# Fitting an antibody to a helical face of UPF0342 protein PEPE_0673

The site on UPF0342 protein PEPE_0673, from Lactobacillaceae, is a mostly helical surface where hydrophobic side chains lie among charged and polar ones. An antibody has to cover the greasy parts without burying the polar groups unpaired. All structures and outcomes described here were computed, and none was measured in an experiment.

Target sequence: MAVNIYDTANQMEQEIRQTSEYKSLQEAFAEVRKDEHASALYSKFQDVQSNLQQKQMNGEELTEEEIKNVHEIADQIEKVDLIKDLMDKERNMNQLFSDVSQIIVKPIQELYKN

Starting antibody Fv: VH: QVQLQQSGPGLVKPSGTLSLTCAVSGAFYSFFISISWVRQSPGRGLEWIGGISYDGSTDYSPSLKSRVTMSVDQPKNQFSLHLTSVTAADTAVYYCARELLFFDYWGQGTLVTVSS VL: DIQLTQSPSSLSVSVGDRVTITCRASQAVFFLLAWYQQKPGKAPKLLLYAVKTLQSGVPSRFSGSGSGTDFTLTISSLQPEDFATYYCQHSLGGVFFGGGTKVEIK

This is the structural model for those sequences.
Amino acid sequence: MAVNIYDTANQMEQEIRQTSEYKSLQEAFAEVRKDEHASALYSKFQDVQSNLQQKQMNGEELTEEEIKNVHEIADQIEKVDLIKDLMDKERNMNQLFSDVSQIIVKPIQELYKN
Amino acid sequence: QVQLQQSGPGLVKPSGTLSLTCAVSGAFYSFFISISWVRQSPGRGLEWIGGISYDGSTDYSPSLKSRVTMSVDQPKNQFSLHLTSVTAADTAVYYCARELLFFDYWGQGTLVTVSS
Amino acid sequence: DIQLTQSPSSLSVSVGDRVTITCRASQAVFFLLAWYQQKPGKAPKLLLYAVKTLQSGVPSRFSGSGSGTDFTLTISSLQPEDFATYYCQHSLGGVFFGGGTKVEIK
Repeated sequence: MAVNIYDTANQMEQEIRQTSEYKSLQEAFAEVRKDEHASALYSKFQDVQSNLQQKQMNGEELTEEEIKNVHEIADQIEKVDLIKDLMDKERNMNQLFSDVSQIIVKPIQELYKN
Repeated sequence: QVQLQQSGPGLVKPSGTLSLTCAVSGAFYSFFISISWVRQSPGRGLEWIGGISYDGSTDYSPSLKSRVTMSVDQPKNQFSLHLTSVTAADTAVYYCARELLFFDYWGQGTLVTVSS
Repeated sequence: DIQLTQSPSSLSVSVGDRVTITCRASQAVFFLLAWYQQKPGKAPKLLLYAVKTLQSGVPSRFSGSGSGTDFTLTISSLQPEDFATYYCQHSLGGVFFGGGTKVEIK
């Protein structure tokens, strides 16, 4: 009697596509992509975020220009509802992933419980 | 428009727990954005208590670390401060502030008095 | 800990005066220095960050300078709304504020 956990994982990937969290995120991305300003600004924000994450991981200090750029991008993002809506949907999707991950790790966690 | 609205009781008994809430509106989240708590008293000036990012990661002032807890209710965009075992030295105006590398938005402040 | 020392602790000045406030760090703080304005009964307001960059909506009469350990906030021509207390702040190895400089009417 064989258990194929990878078939279950592939089924989960298909079912994630059917969740309201995923569908809402998909719609939010579509709305941002229709707006040239929002799309360009979101792309610039992702670049800034990636650079900051790399510097944090490497223990590197931000330059004066990077500090100014962070503040400029933040001011612009705060004025664009399409991007804030997209970020809210990203947060909902991340919560779903966290919930599912908690379920998956439960059998192992139980073994370490006295 | 980013706004920080504070709430919580202004009177706390000695040995009790100071509890404050900061509701944040009009903001977006990222790992480089945090909510910090800063307090101010006439004899001590401005003192950073600690900060919490939207994902729940915390960083506390070493002098207060043993007594402070911060949390976030992500669905409500509400950030909480708990300071235990308070004394008269904890009497101050408490602010929450958004930290985007520096403190660019501040709550209105809450005077908390520690008194019997 | 890197301490910040502001001087003077208070100033008596007139509208139109040039005001200079000094902040000295016990060790170098690079570009992690900011200035705040606070009026009685109000929260601090960010004026400058990264030593010399003006926050959005801050008048150009405010300027910042300095490097290493010595930093300066300058108000080129004081206005009635500038009577307040000013604080410097750094974020290197923790968050610390200066003791403040009260700018008051002569």

Numbering runs sequentially along each chain rather than following an antibody scheme. Antibody residues are marked heavy-chain or light-chain, and all others belong to the target.

In the starting model, the heavy-chain CDR-H1 loop lay against target F45 and its surroundings, CDR-H3 covered the stretch around V70, and the light chain met the region from E61 to H71. Each trial was built on the best design so far and compared with it.

## Trial 1: light-chain Y49R

Light-chain Y49, a framework residue resting against target I67 and H71, became arginine. Computed binding went down, and the model could not place the antibody with confidence. A flexible, charged side chain probably covered these residues less well than a flat ring.

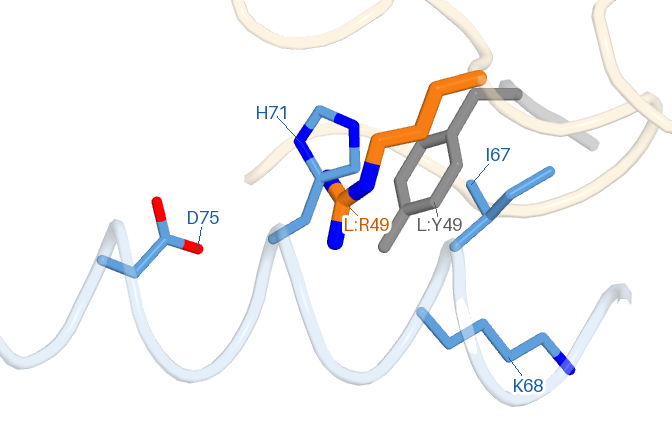
Light-chain Y49R is shown with target I67, K68, H71 and D75, with the old side chain gray, the new one orange and target residues blue. Dashes in these pictures mark polar contacts in a single prediction; the discussion ignores those that don't recur across predictions.

## Trial 2: heavy-chain F28K and F31Q, light-chain F31T

Three CDR1 phenylalanines were replaced. Heavy-chain F28 had contacted target F45, A74, I77, E78 and M87, heavy-chain F31 had met Q49, L52, Q53 and Q56, and light-chain F31 had touched E64. The variant was predicted to bind more weakly, and its position was uncertain. Lysine in a largely hydrophobic patch was a plausible cause, though not tested alone.

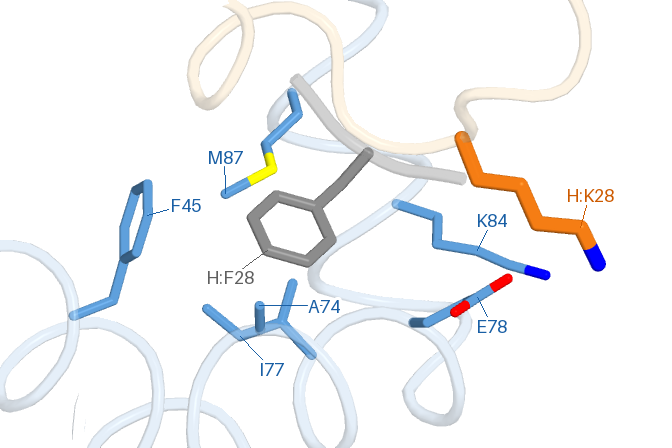
Heavy-chain F28K is shown with target F45, A74, I77, E78, K84 and M87.

## Trial 3: heavy-chain F32M and L101P, light-chain Y49F

Heavy-chain F32 in CDR-H1 had touched target F45, Q49, L52 and V70. Heavy-chain L101 in CDR-H3 had covered L62, I67 and V70, and light-chain Y49 lay on I67 and H71. Predicted affinity fell, with no reliable arrangement of the complex. Proline may have bent CDR-H3 while removing a well-placed leucine, but the three effects could not be separated.

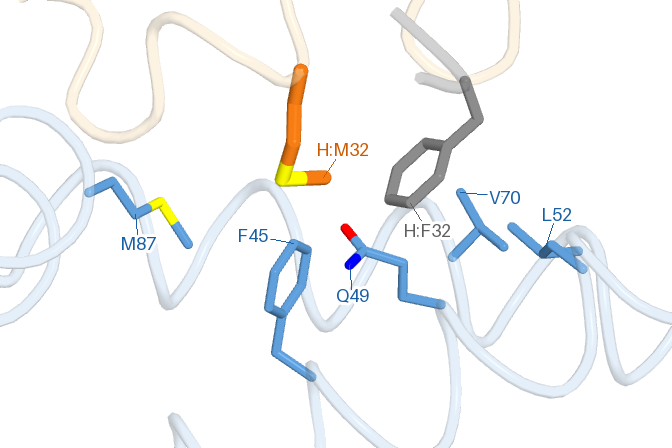
Heavy-chain F32M, laid onto the earlier design's pose, is shown with target F45, Q49, L52, V70 and M87.

## Trial 4: heavy-chain L100A, light-chain F30Y

Heavy-chain L100 in CDR-H3 had rested on target V70 and H71, with a backbone hydrogen bond to H71. Light-chain F30 in CDR-L1 had touched E61. The pair was predicted to impair binding and left the docking in doubt. Alanine's lost hydrophobic bulk seemed a likelier cause than tyrosine's added hydroxyl, though neither was isolated.

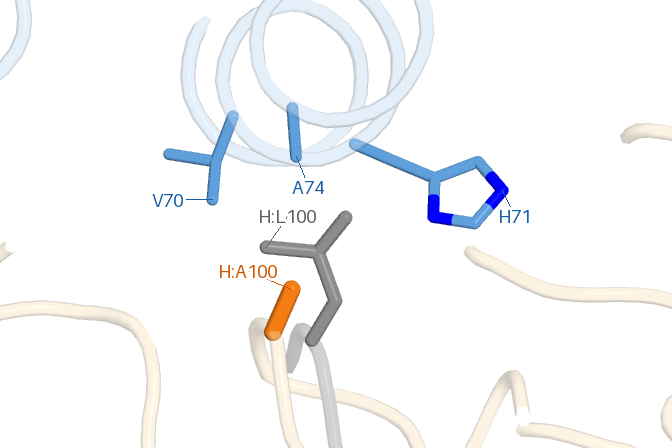
Heavy-chain L100A is shown with target V70, H71 and A74.

## Trial 5: heavy-chain F32Y

This mutation added a hydroxyl to the ring that met target F45, Q49, L52 and V70. Predicted binding was weaker, and no dependable pose emerged. The mostly nonpolar site may have had neither room nor a hydrogen-bond partner for the new group.

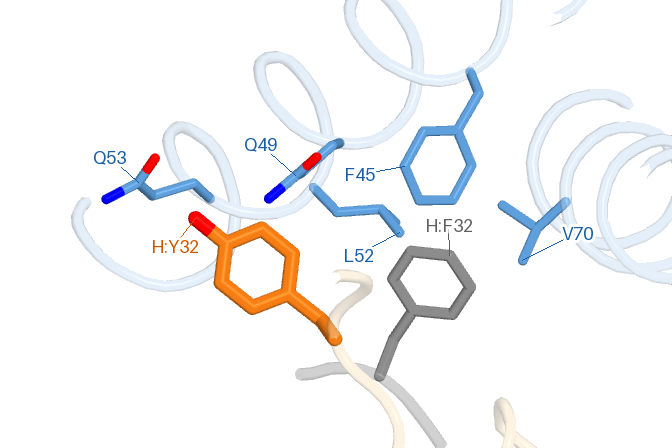
Heavy-chain F32Y is shown with target F45, Q49, L52, Q53 and V70.

## Trial 6: light-chain Y49R and S56A

Arginine again replaced the tyrosine over target I67 and H71, this time with alanine at light-chain S56, a CDR-L2 residue that only grazed D75. Computed binding went down and the placement was unreliable. Trimming the peripheral serine apparently did not offset the arginine.

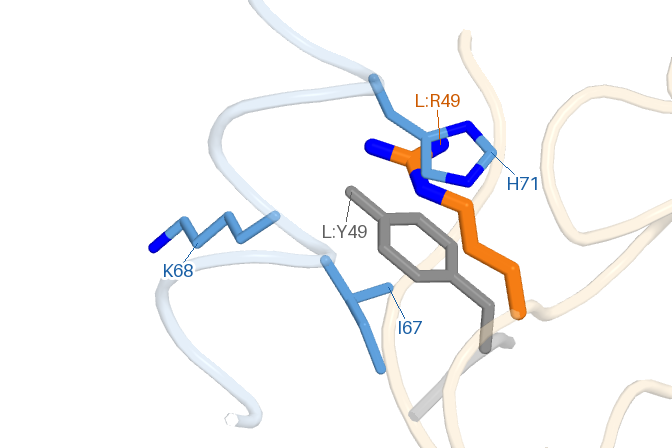
Light-chain Y49R is shown with target I67, K68 and H71.

## Trial 7: heavy-chain R98H, light-chain F31H and Y49E

Heavy-chain R98 in CDR-H3 had formed a salt bridge with target E78. Light-chain F31 had touched E64, and light-chain Y49 had covered I67 and H71. Predicted affinity fell, and the model settled on no clear pose. Histidine is shorter than arginine and mostly neutral, while glutamate is poor cover for isoleucine, so either could have contributed.

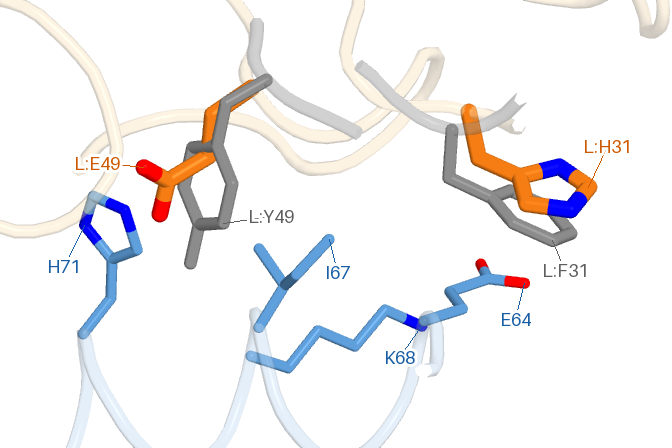
Light-chain Y49E and F31H, laid onto the earlier design's pose, are shown with target E64, I67, K68 and H71.

## Trial 8: heavy-chain F32L

Leucine replaced the ring facing target F45, Q49, L52 and V70. The variant was predicted to bind more tightly and became the best design so far.

Leucine kept F45, Q49 and L52 but no longer reached V70. Elsewhere, heavy-chain F102 gained contact with I67, and heavy-chain F31 lost L52. A smaller nonpolar side chain may have let the loops settle more comfortably, which would also fit the result with the larger tyrosine.

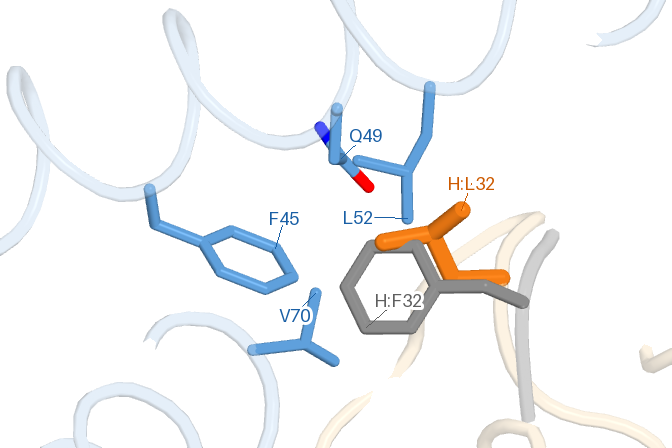
Heavy-chain F32L is shown with target F45, Q49, L52 and V70.

## Trial 9: heavy-chain F103L, light-chain F31Y

Heavy-chain F103 in CDR-H3 had no persistent target contact, while light-chain F31 now touched T63 and E64. Computed binding went up, and both mutations were carried forward.

The leucine also stayed off the target, and the tyrosine retained only E64. A hydroxyl may suit this polar edge, but the contacts did not explain the gain or show which mutation supplied it.

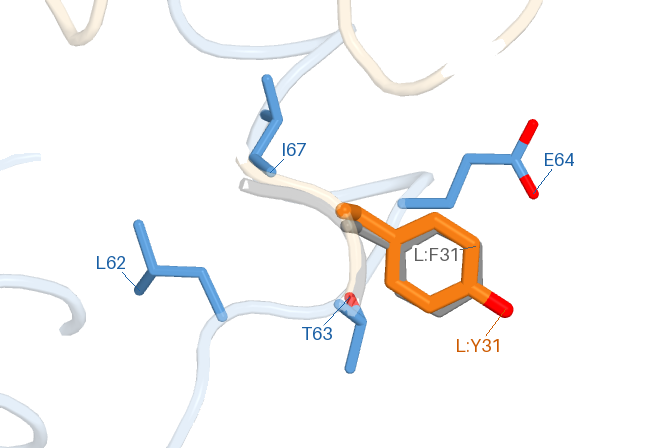
Light-chain F31Y is shown with target L62, T63, E64 and I67.

## Trial 10: light-chain K52S

Light-chain K52 in CDR-L2, which formed a salt bridge with target E64, became serine. Predicted binding was essentially unchanged, and the lysine stayed. Serine made a hydrogen bond to the same glutamate, suggesting that a neutral donor served about as well as a charge there.

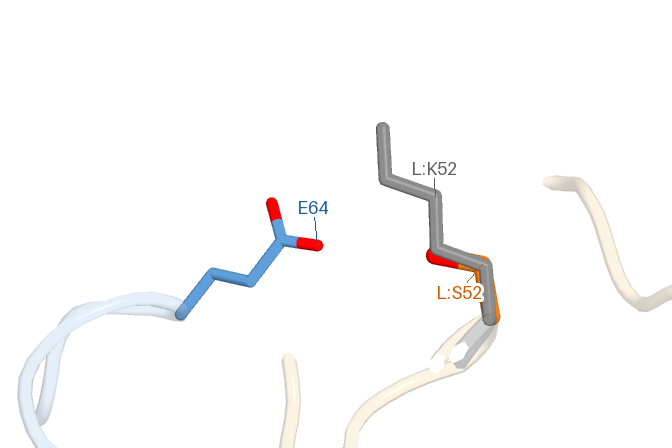
Light-chain K52S is shown with target E64.

## Trial 11: heavy-chain F28M and Y105N

Heavy-chain F28 lay among target F45, A74, I77, E78, K84 and M87, while heavy-chain Y105 in CDR-H3 brushed D75 and E78. Together the mutations were predicted to impair binding.

Methionine kept the patch except for K84, asparagine made no lasting contact, and heavy-chain V2 lost E78. Removing both rings probably thinned the packing around E78, although their shares were unknown.

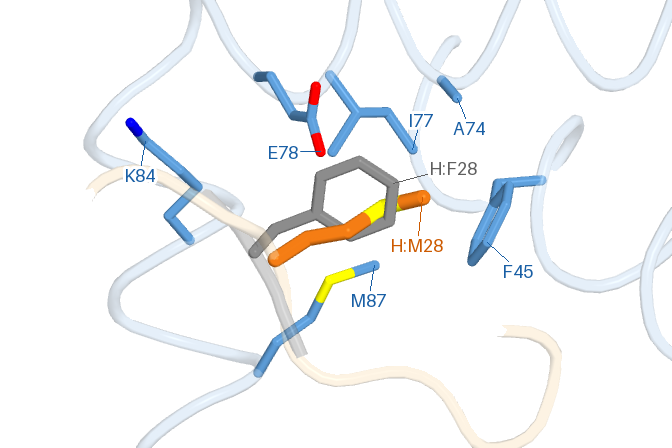
Heavy-chain F28M is shown with target F45, A74, I77, E78, K84 and M87.

## Trial 12: heavy-chain F31P and E99L

Heavy-chain F31 had touched target Q49 and Q53, and heavy-chain E99 in CDR-H3 had no regular partner on the target. Predicted affinity rose, making this the best design so far.

Proline touched only Q49, and leucine remained out of contact, so the contacts offered no explanation. Proline may have stiffened CDR-H1, or removing a negative charge may have helped near the target's acidic residues.

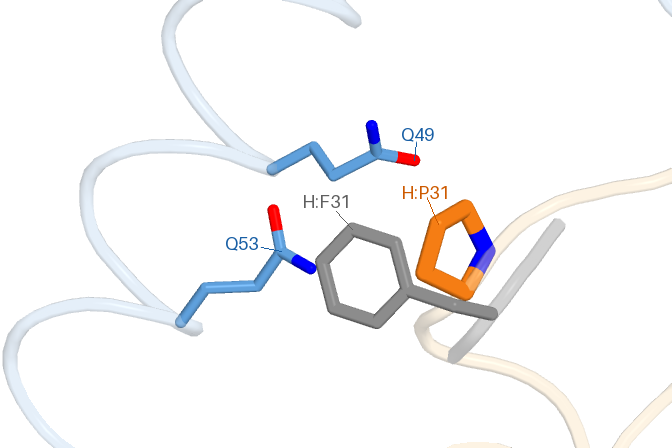
Heavy-chain F31P is shown with target Q49 and Q53.

## Trial 13: heavy-chain S30Y, P31A and L100P

Heavy-chain S30 in CDR-H1 had touched target F45 and hydrogen-bonded to Q49, which heavy-chain P31 also contacted. Heavy-chain L100 had covered V70 and H71, bonding to the latter through its backbone. Computed binding went down sharply, and the pose became uncertain. Tyrosine may have crowded the serine's site, and proline may have distorted the backbone beside H71.

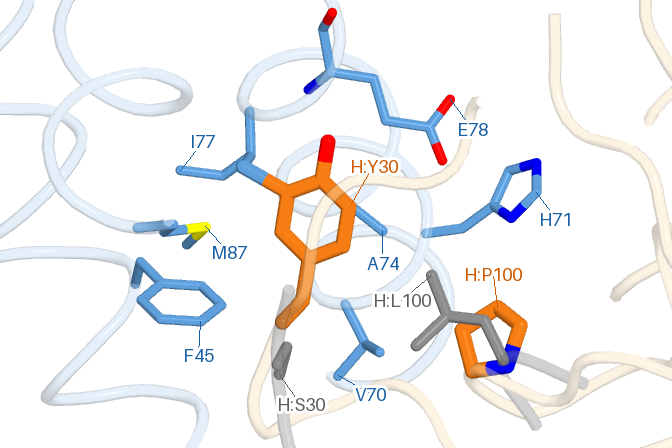
Heavy-chain S30Y and L100P are shown with target F45, V70, H71, A74, I77, E78 and M87.

## Trial 14: heavy-chain L100R, light-chain T53I

Arginine replaced the leucine on target V70 and H71, and isoleucine replaced light-chain T53, which touched K68 from CDR-L2. The variant was predicted to bind far more weakly and had no trustworthy placement. Charge against V70 was a likely liability. All three variants lacking this leucine had lost ground, though each carried other mutations.

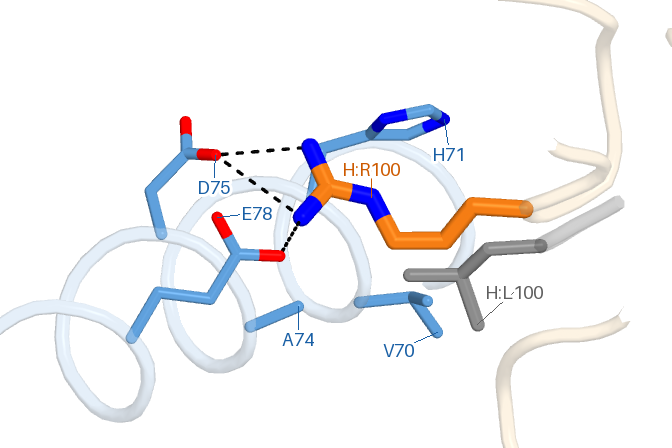
Heavy-chain L100R is shown with target V70, H71, A74, D75 and E78.

## Trial 15: heavy-chain R98N, light-chain Y49L

Heavy-chain R98 had paired with target E78, and light-chain Y49 now touched I67, K68 and H71. Predicted affinity fell steeply, with the antibody's position unresolved. Asparagine cannot form a salt bridge and leucine lacks the ring's broad face, so both may have mattered.

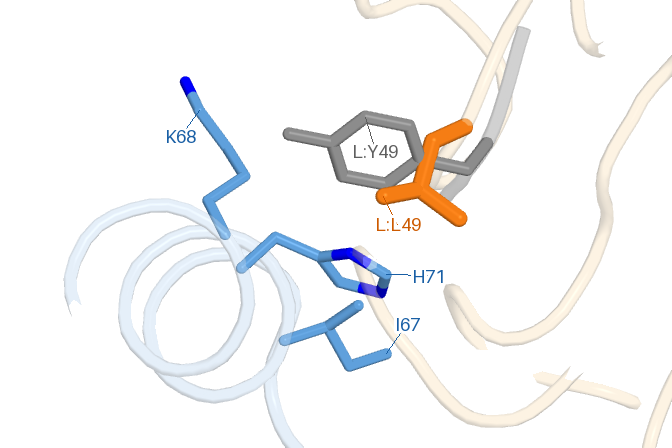
Light-chain Y49L, laid onto the earlier design's pose, is shown with target I67, K68 and H71.

## Trial 16: heavy-chain S53D, light-chain K52S and L92K

Neither heavy-chain S53 in CDR-H2 nor light-chain L92 in CDR-L3 had held a target contact, and light-chain K52 now only skimmed E64. Predicted binding was stronger, and all three mutations were kept.

The new lysine formed a salt bridge with E61, the serine hydrogen-bonded to E64, and the aspartate stayed clear of the target. Since light-chain K52S alone had made little difference earlier, the salt bridge was an attractive explanation, but it was not isolated.

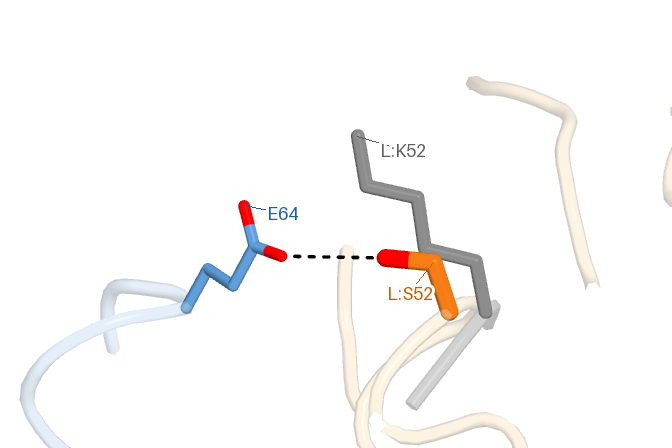
Light-chain K52S is shown with target E64.

## Trial 17: heavy-chain S30Q, light-chain Y49R

Heavy-chain S30 had touched target F45 and bonded to Q49, while light-chain Y49 covered I67 and H71. The pair was predicted to impair binding severely.

Glutamine turned to A74 and hydrogen-bonded to its backbone, and arginine kept only H71. Heavy-chain P31 gained F45, but heavy-chain F28 lost it, heavy-chain V2 lost E78, and heavy-chain G26 lost its backbone bond to K84. The longer glutamine seemed to displace CDR-H1, adding to the cost of an arginine already unfavorable alone.

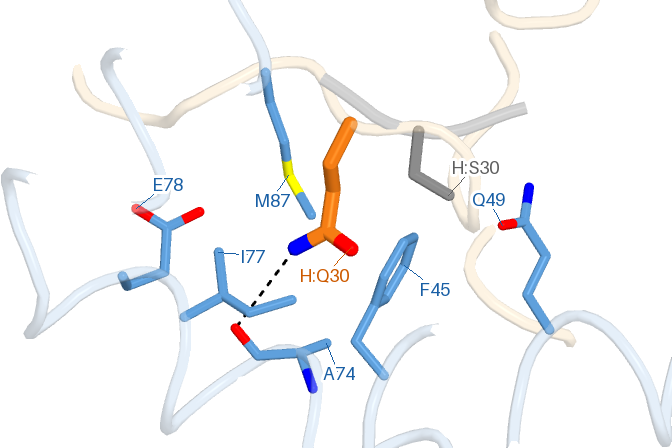
Heavy-chain S30Q is shown with target F45, Q49, A74, I77, E78 and M87.

## Trial 18: heavy-chain F28Y

A hydroxyl was added to the ring lying among target F45, A74, I77, E78, K84 and M87. Computed binding went down. Tyrosine hydrogen-bonded to the backbone of A74 but lost F45, and the new bond apparently did not repay the lost aromatic contact.

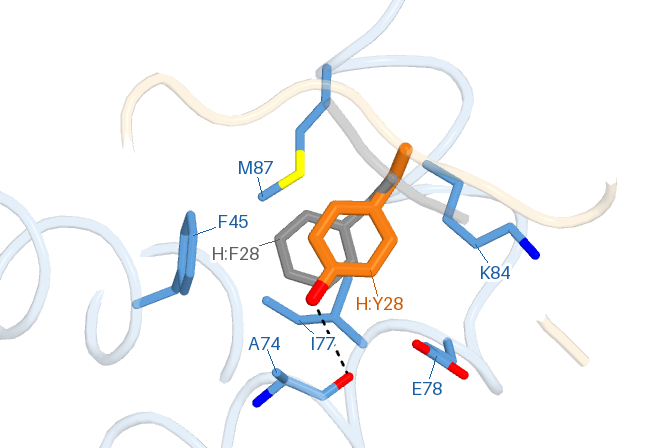
Heavy-chain F28Y is shown with target F45, A74, I77, E78, K84 and M87.

## The resulting design

The best design overall came from trial 16. It carried heavy-chain F31P, F32L, S53D, E99L and F103L with light-chain F31Y, K52S and L92K. It was predicted to bind far more tightly than the start, and its interface was modelled with confidence.

Final sequence: VH: QVQLQQSGPGLVKPSGTLSLTCAVSGAFYSPLISISWVRQSPGRGLEWIGGIDYDGSTDYSPSLKSRVTMSVDQPKNQFSLHLTSVTAADTAVYYCARLLLFLDYWGQGTLVTVSS VL: DIQLTQSPSSLSVSVGDRVTITCRASQAVFYLLAWYQQKPGKAPKLLLYAVSTLQSGVPSRFSGSGSGTDFTLTISSLQPEDFATYYCQHSKGGVFFGGGTKVEIK

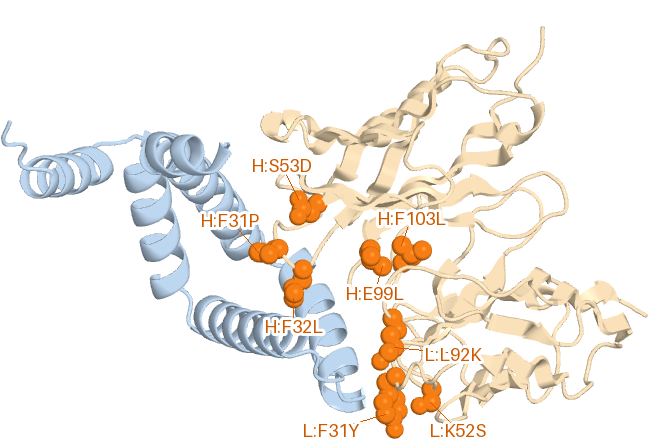
The whole final complex is shown with the target pale blue, the antibody pale orange and side chains that differ from the start as orange spheres.

## What this target wants from a binder

The predictions favored nonpolar side chains over the target's hydrophobic patches. Phenylalanine suited heavy-chain 28, against F45, A74, I77 and M87, while the smaller leucine suited heavy-chain 32, beside F45 and L52. Tyrosine was disfavored at both. Heavy-chain L100, L101 and F102 covered the strip from L62 to H71, and light-chain 49 appeared to need its tyrosine over I67 and H71.

Around those patches, the favored design supplied matching polar partners: a small serine at heavy-chain 30 for Q49, arginine at heavy-chain 98 for E78, lysine at light-chain 92 for E61, and a hydrogen-bond donor at light-chain 52 for E64. Heavy-chain Y54 and N77 met R91 but were never varied.

The predictions argued against arginine at light-chain 49. With less certainty, because these mutations came in groups, they also disfavored charge at heavy-chain 28 or 100, proline at heavy-chain 100 or 101, bulk at heavy-chain 30, and loss of the salt bridge to E78. A new hydrogen bond did not pay when it came at the expense of hydrophobic contact.